Designing a minibinder against an immunity protein 35 domain

How does a small protein grip a surface made largely of loops? This site, on an immunity protein 35 domain-containing protein from Bacteroidota, mixes glycine-rich backbone with charged side chains and a few aromatic rings. A binder must cover nonpolar surface without stranding polar groups that give up their water. Every structure and binding effect described here is predicted by computer, not measured.

The target sequence: MINIEQAKELVEGELKELEKRATRRLKIMESETIEFKFGWIFFYQSEEFVVTGNEDKMVGGNAPIIVDKFNSTVHITGTRRNEDFYLEKYCELRDNIDKFNEAIG

The starting binder, 63 residues long: RERKIQVTAEQLEEVEYLAENPEEVGPDAAEALRPGRPQLGALALRDYTVVTDADGNIYLIVR

Each round alters the binder and is compared with the parent sequence, the best design up to that point.

Round 1 tries Ile5Arg, which is predicted to make little difference. On the binder's first strand, isoleucine rests against target Val59, while arginine spreads over Met58, Val59 and Gly60. Hydrogen bonds from binder Gln11 and Gly36 disappear, perhaps offsetting the wider contact. The parent sequence stays.

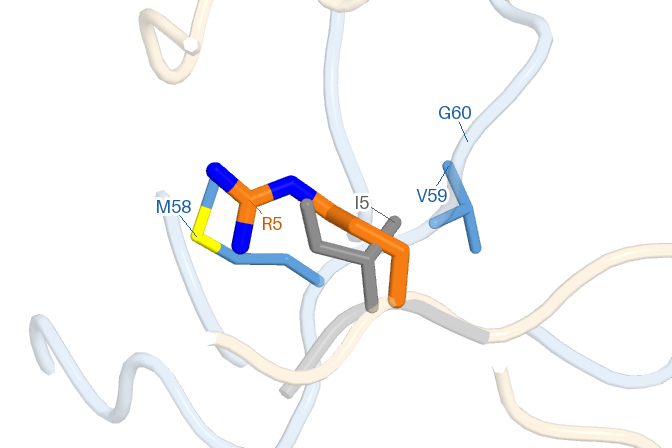
Ile5Arg beside target Met58, Val59 and Gly60, with the old side chain gray, the new one orange and target residues blue. These views use one predicted model apiece and draw its polar contacts as dashes; the discussion ignores those that don't recur across predictions.

In round 2, Gly36Ile is expected to hurt severely and is dropped. This loop glycine hydrogen-bonds through its backbone to target Gln45, whereas the isoleucine variant has no reliable modelled placement. A branched side chain may not fit, or may prevent a bend that glycine allows.

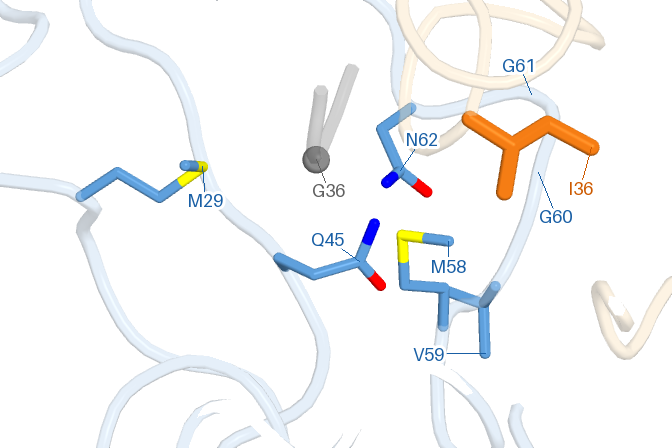
Gly36Ile, overlaid on the parent's pose, near target Gln45 and Met58 through Asn62.

Round 3 pairs Val7Asn with Arg37Trp, and together they are predicted to destabilize the complex greatly. Binder Val7 only grazes target Gly60, but loop residue Arg37 lies against target Phe43 and forms salt bridges with Glu32 and Glu83. Tryptophan cannot supply that charge, though with no trustworthy pose neither change can be singled out. Both are discarded.

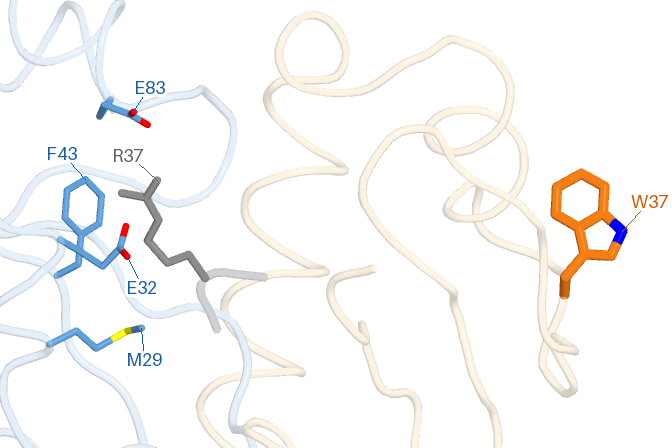
Arg37Trp, overlaid on the parent's pose, with target Met29, Glu32, Phe43 and Glu83.

Glu20Ala and Tyr59Phe, in round 4, leave predicted stability about level. Binder position 20, in the first helix, makes no lasting target contact, and position 59, on the third strand, just brushes target Arg24 with either ring. Neither change is kept.

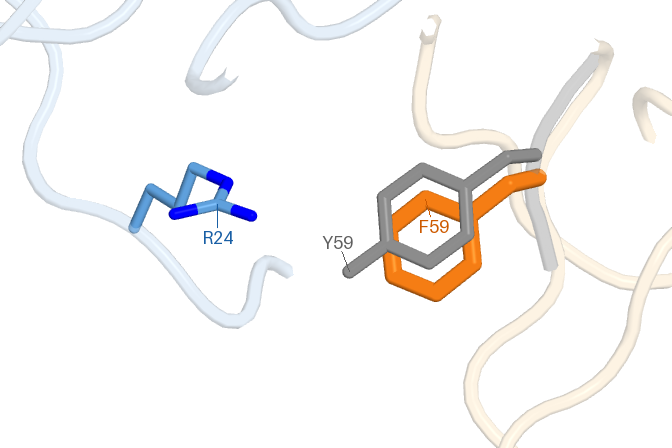
Tyr59Phe near target Arg24.

Round 5 introduces Gln6Trp, which is expected to help. On the binder's first strand, glutamine hydrogen-bonds to target Thr23 and Arg24 and touches Val59. Tryptophan instead lies against target Arg24, Lys57 and Val59 and bonds to the backbone of Asp56, preserving the backbone pairing with Met58 and Gly60. The indole probably suits this spot because its broad face covers the hydrocarbon stems of basic residues while its NH can donate a hydrogen bond. Trp6 joins the parent sequence.

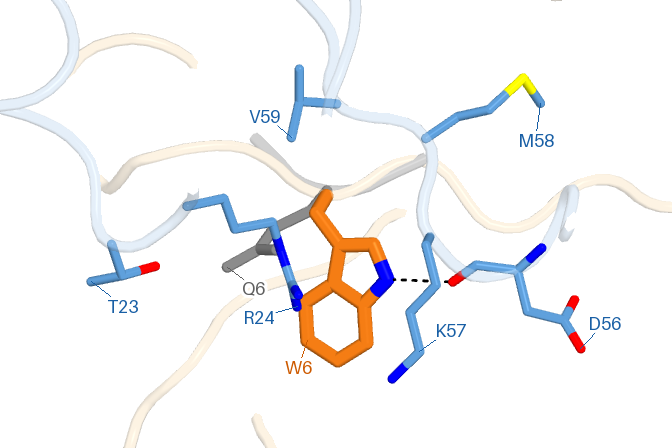
Gln6Trp among target Thr23, Arg24 and Asp56 through Val59.

Leu18Gln follows in round 6 and is predicted to stabilize the complex. Leucine, in the binder's first helix, leans on target Arg80. Glutamine keeps that contact and adds a hydrogen bond to target Thr79, a plausible source of the gain, although backbone bonds from binder Gly36 and Pro38 lapse. Gln18 is carried forward.

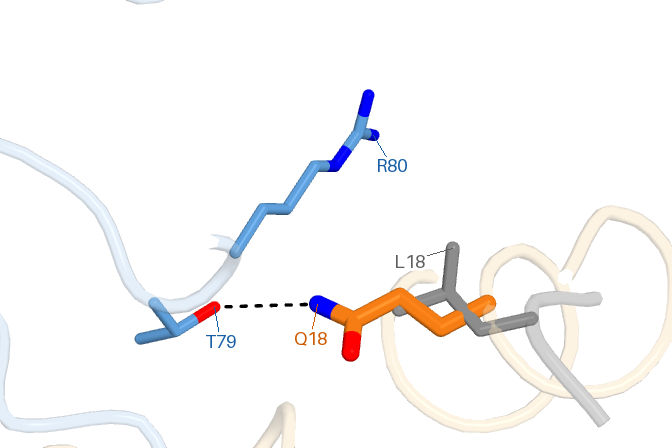
Leu18Gln beside target Thr79 and Arg80.

Round 7 combines Lys4Arg with Trp6Gln, a pair expected to hurt badly. Either residue at binder position 4 only skims target Glu55, Asp56 and Met58. Glutamine at 6 regains a hydrogen bond to target Arg24 but surrenders the ring's packing and the bond to Asp56. Round 5 suggests that losing tryptophan explains at least part of the damage. The parent sequence stands.

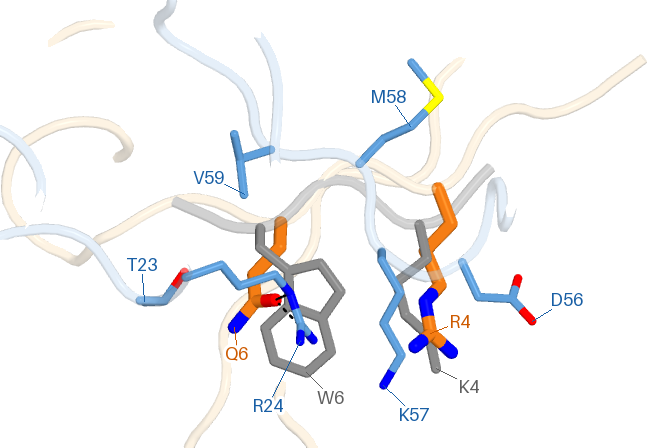
Trp6Gln and Lys4Arg, with target Thr23, Arg24 and Asp56 through Val59.

In round 8, Ile5Trp with Trp6Leu is predicted to destabilize the complex. Tryptophan at binder position 5 extends beyond target Val59 to Met58 and Gly60. Leucine at 6 still meets target Arg24 and Val59, but no longer reaches Lys57 or bonds to Asp56. Moving the ring along the strand apparently fails to replace its work at 6, and the pair is set aside.

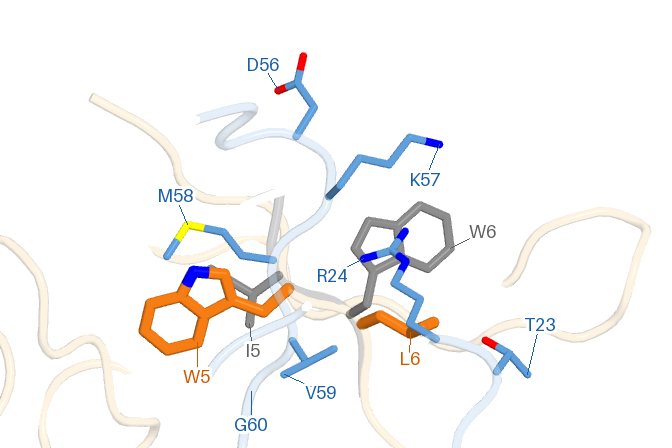
Trp6Leu and Ile5Trp, with target Thr23, Arg24 and Asp56 through Gly60.

Round 9 tests Glu20Ala alone, with essentially no expected effect. Neither side chain engages the target steadily, as in round 4, and the binder keeps Glu20.

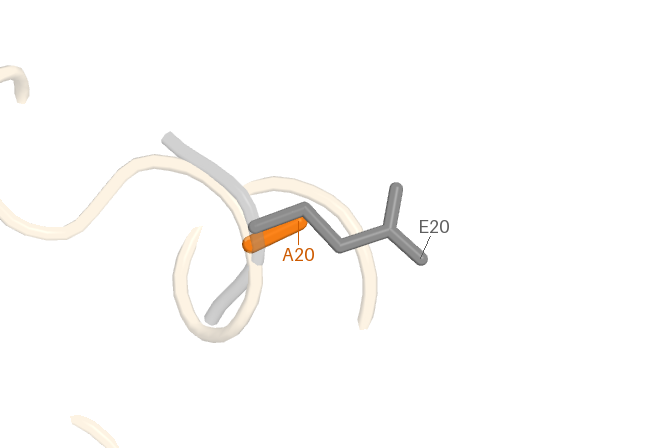
Glu20Ala, with no target residue near enough to draw.

Glu10Asp, in round 10, is also predicted to be about neutral. Glutamate in the binder's first helix forms a salt bridge with target Arg21, which the shorter aspartate hardly reaches. That bridge seems to be worth little, perhaps because water competes for both charges. Glu10 remains.

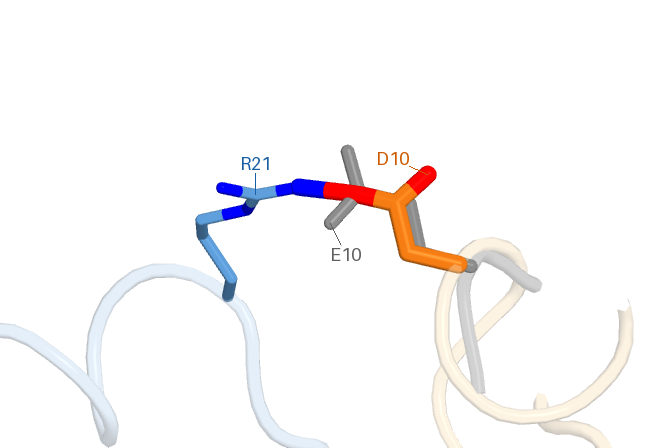
Glu10Asp near target Arg21.

Round 11 makes Pro38Met, and the change is expected to help. The binder's loop proline touches target Pro64, whereas methionine lies on Met58 and Gly60, its backbone bonding to Gly61 and Asn62. Replacing proline frees a backbone NH and loosens the chain, which may improve the fit. The pose also shifts, so the benefit may not be purely local. Met38 is adopted.

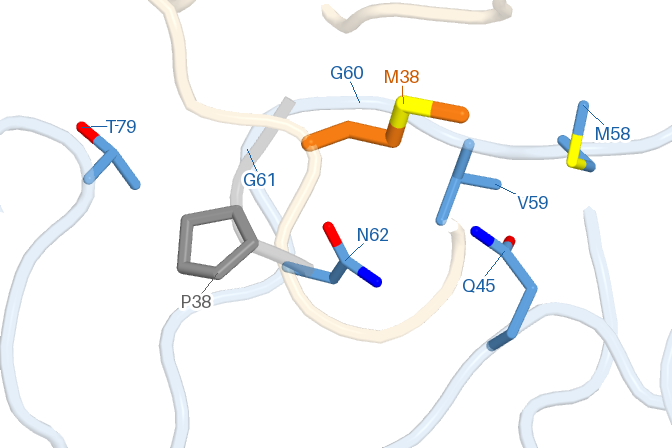
Pro38Met with target Gln45, Met58 through Asn62, and Thr79.

Together, Gln18Leu and Arg37Phe are predicted to stabilize the complex in round 12. Binder Gln18 by now scarcely meets target Arg80, and leucine restores the packing there. Phenylalanine at 37 gives up arginine's salt bridge to target Glu83 but nestles among Phe43, Ala63, Pro64, Gly78, Thr79 and Asn82. Binder Glu24 and Gly26 also gain bonds to target Arg80. Burying a ring in a partly nonpolar hollow is a reasonable explanation, but neither change is tested alone. Both enter the parent sequence.

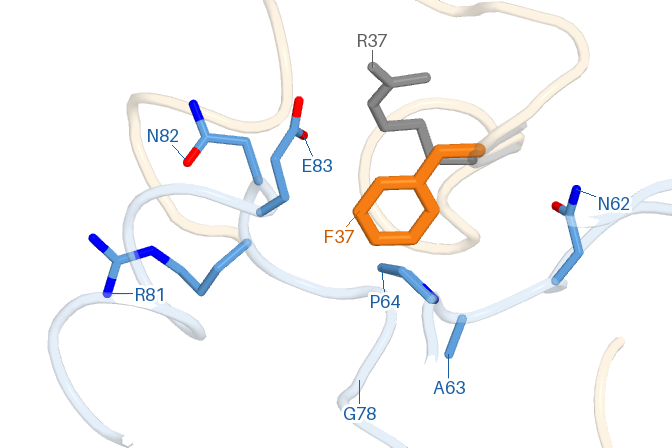
Arg37Phe with target Asn62, Ala63, Pro64, Gly78, Arg81, Asn82 and Glu83.

Round 13 brings Val7Ile and Gln39Ile, jointly expected to help. Both binder loop positions start with only glancing contacts. Ile7 now settles on target Gly60, and Ile39 on Thr79 and Arg80, while binder Glu14 gains a hydrogen bond to Thr79. The isoleucines may fill small gaps, though their separate shares are unknown. Both are retained.

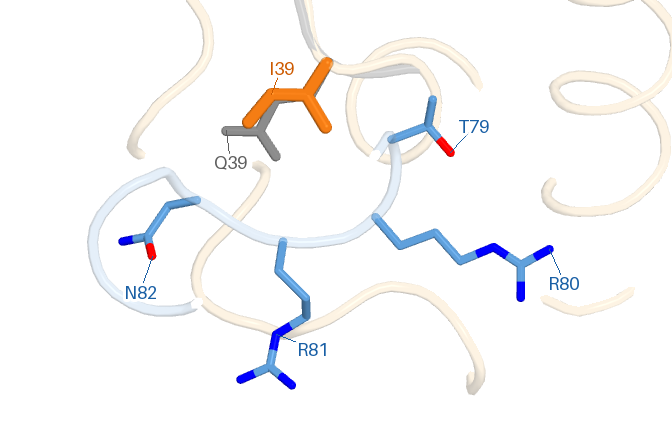
Gln39Ile beside target Thr79, Arg80, Arg81 and Asn82.

Asp28Trp, in round 14, is predicted to destabilize the complex. From the binder's second helix, aspartate forms a salt bridge with target Arg81 and a hydrogen bond to the backbone of Asn82. Tryptophan merely rests on Asn82, so bulk seems a poor substitute for a well-placed carboxylate. Asp28 stays.

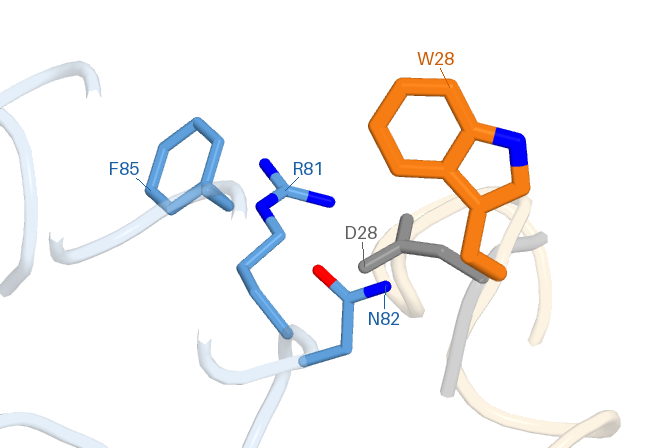
Asp28Trp near target Arg81, Asn82 and Phe85.

Round 15 couples Gly36Pro with Phe37His, which is expected to hurt greatly. Proline keeps glycine's backbone bond to target Asn62 and adds contact with Met29 and Gln45, but neighboring binder Pro35 loses its backbone bonds. Histidine holds only target Phe43, letting go of Ala63, Pro64, Asn82 and Tyr86. A stiffer loop, a smaller and more polar ring, or both could be responsible. Neither is kept.

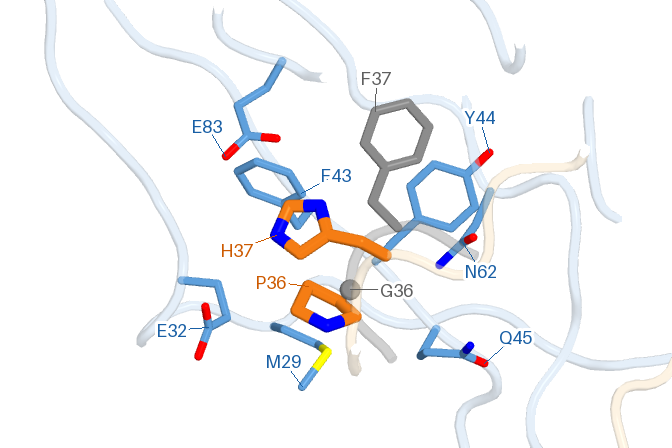
Phe37His and Gly36Pro, with target Met29, Glu32, Phe43, Tyr44, Gln45, Asn62 and Glu83.

In round 16, Glu14Ile is predicted to destabilize the complex sharply and is rejected. This glutamate in the binder's first helix hydrogen-bonds to target Thr79 and pairs with the charge of Arg80. Isoleucine's side chain can do neither, which may be why the variant finds no dependable pose.

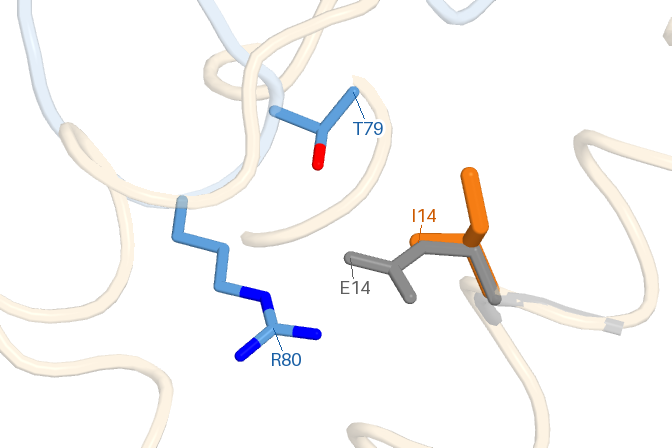
Glu14Ile, overlaid on the parent's pose, beside target Thr79 and Arg80.

The best design overall comes from round 13 and carries Gln6Trp, Val7Ile, Arg37Phe, Pro38Met and Gln39Ile, with position 18 back at leucine. Its interface is modelled with confidence, and it is predicted to form a much more stable complex than the starting binder.

Its sequence: RERKIWITAEQLEEVEYLAENPEEVGPDAAEALRPGFMILGALALRDYTVVTDADGNIYLIVR

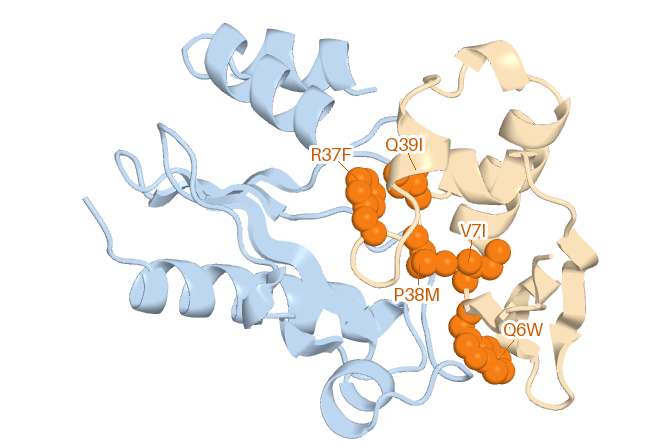
The whole final complex, target pale blue and binder pale orange, with side chains that differ from the start as orange spheres.

What does this target want? The predictions favor a binder strand paired with the backbone of target Met58 and Gly60, carrying tryptophan at position 6 to cover target Arg24, Lys57 and Val59. They favor acids at binder positions 14 and 28, facing target Arg80 and Arg81. In the binder's loop they favor glycine at 36, methionine over proline at 38, and phenylalanine at 37 against target Phe43, Ala63, Pro64 and Tyr86. Support for Phe37, as for the isoleucines at 7 and 39, comes only from paired changes. Binder position 18 accepts leucine or glutamine depending on its surroundings, and positions 5, 10, 20 and 59 appear tolerant of the changes tried.

The predictions argue against shrinking Trp6, branching the side chain at 36, or trading the acids at 14 and 28 for hydrophobic residues. They also give no support to just any ring at 37, since the variants containing tryptophan or histidine there are both expected to hurt severely.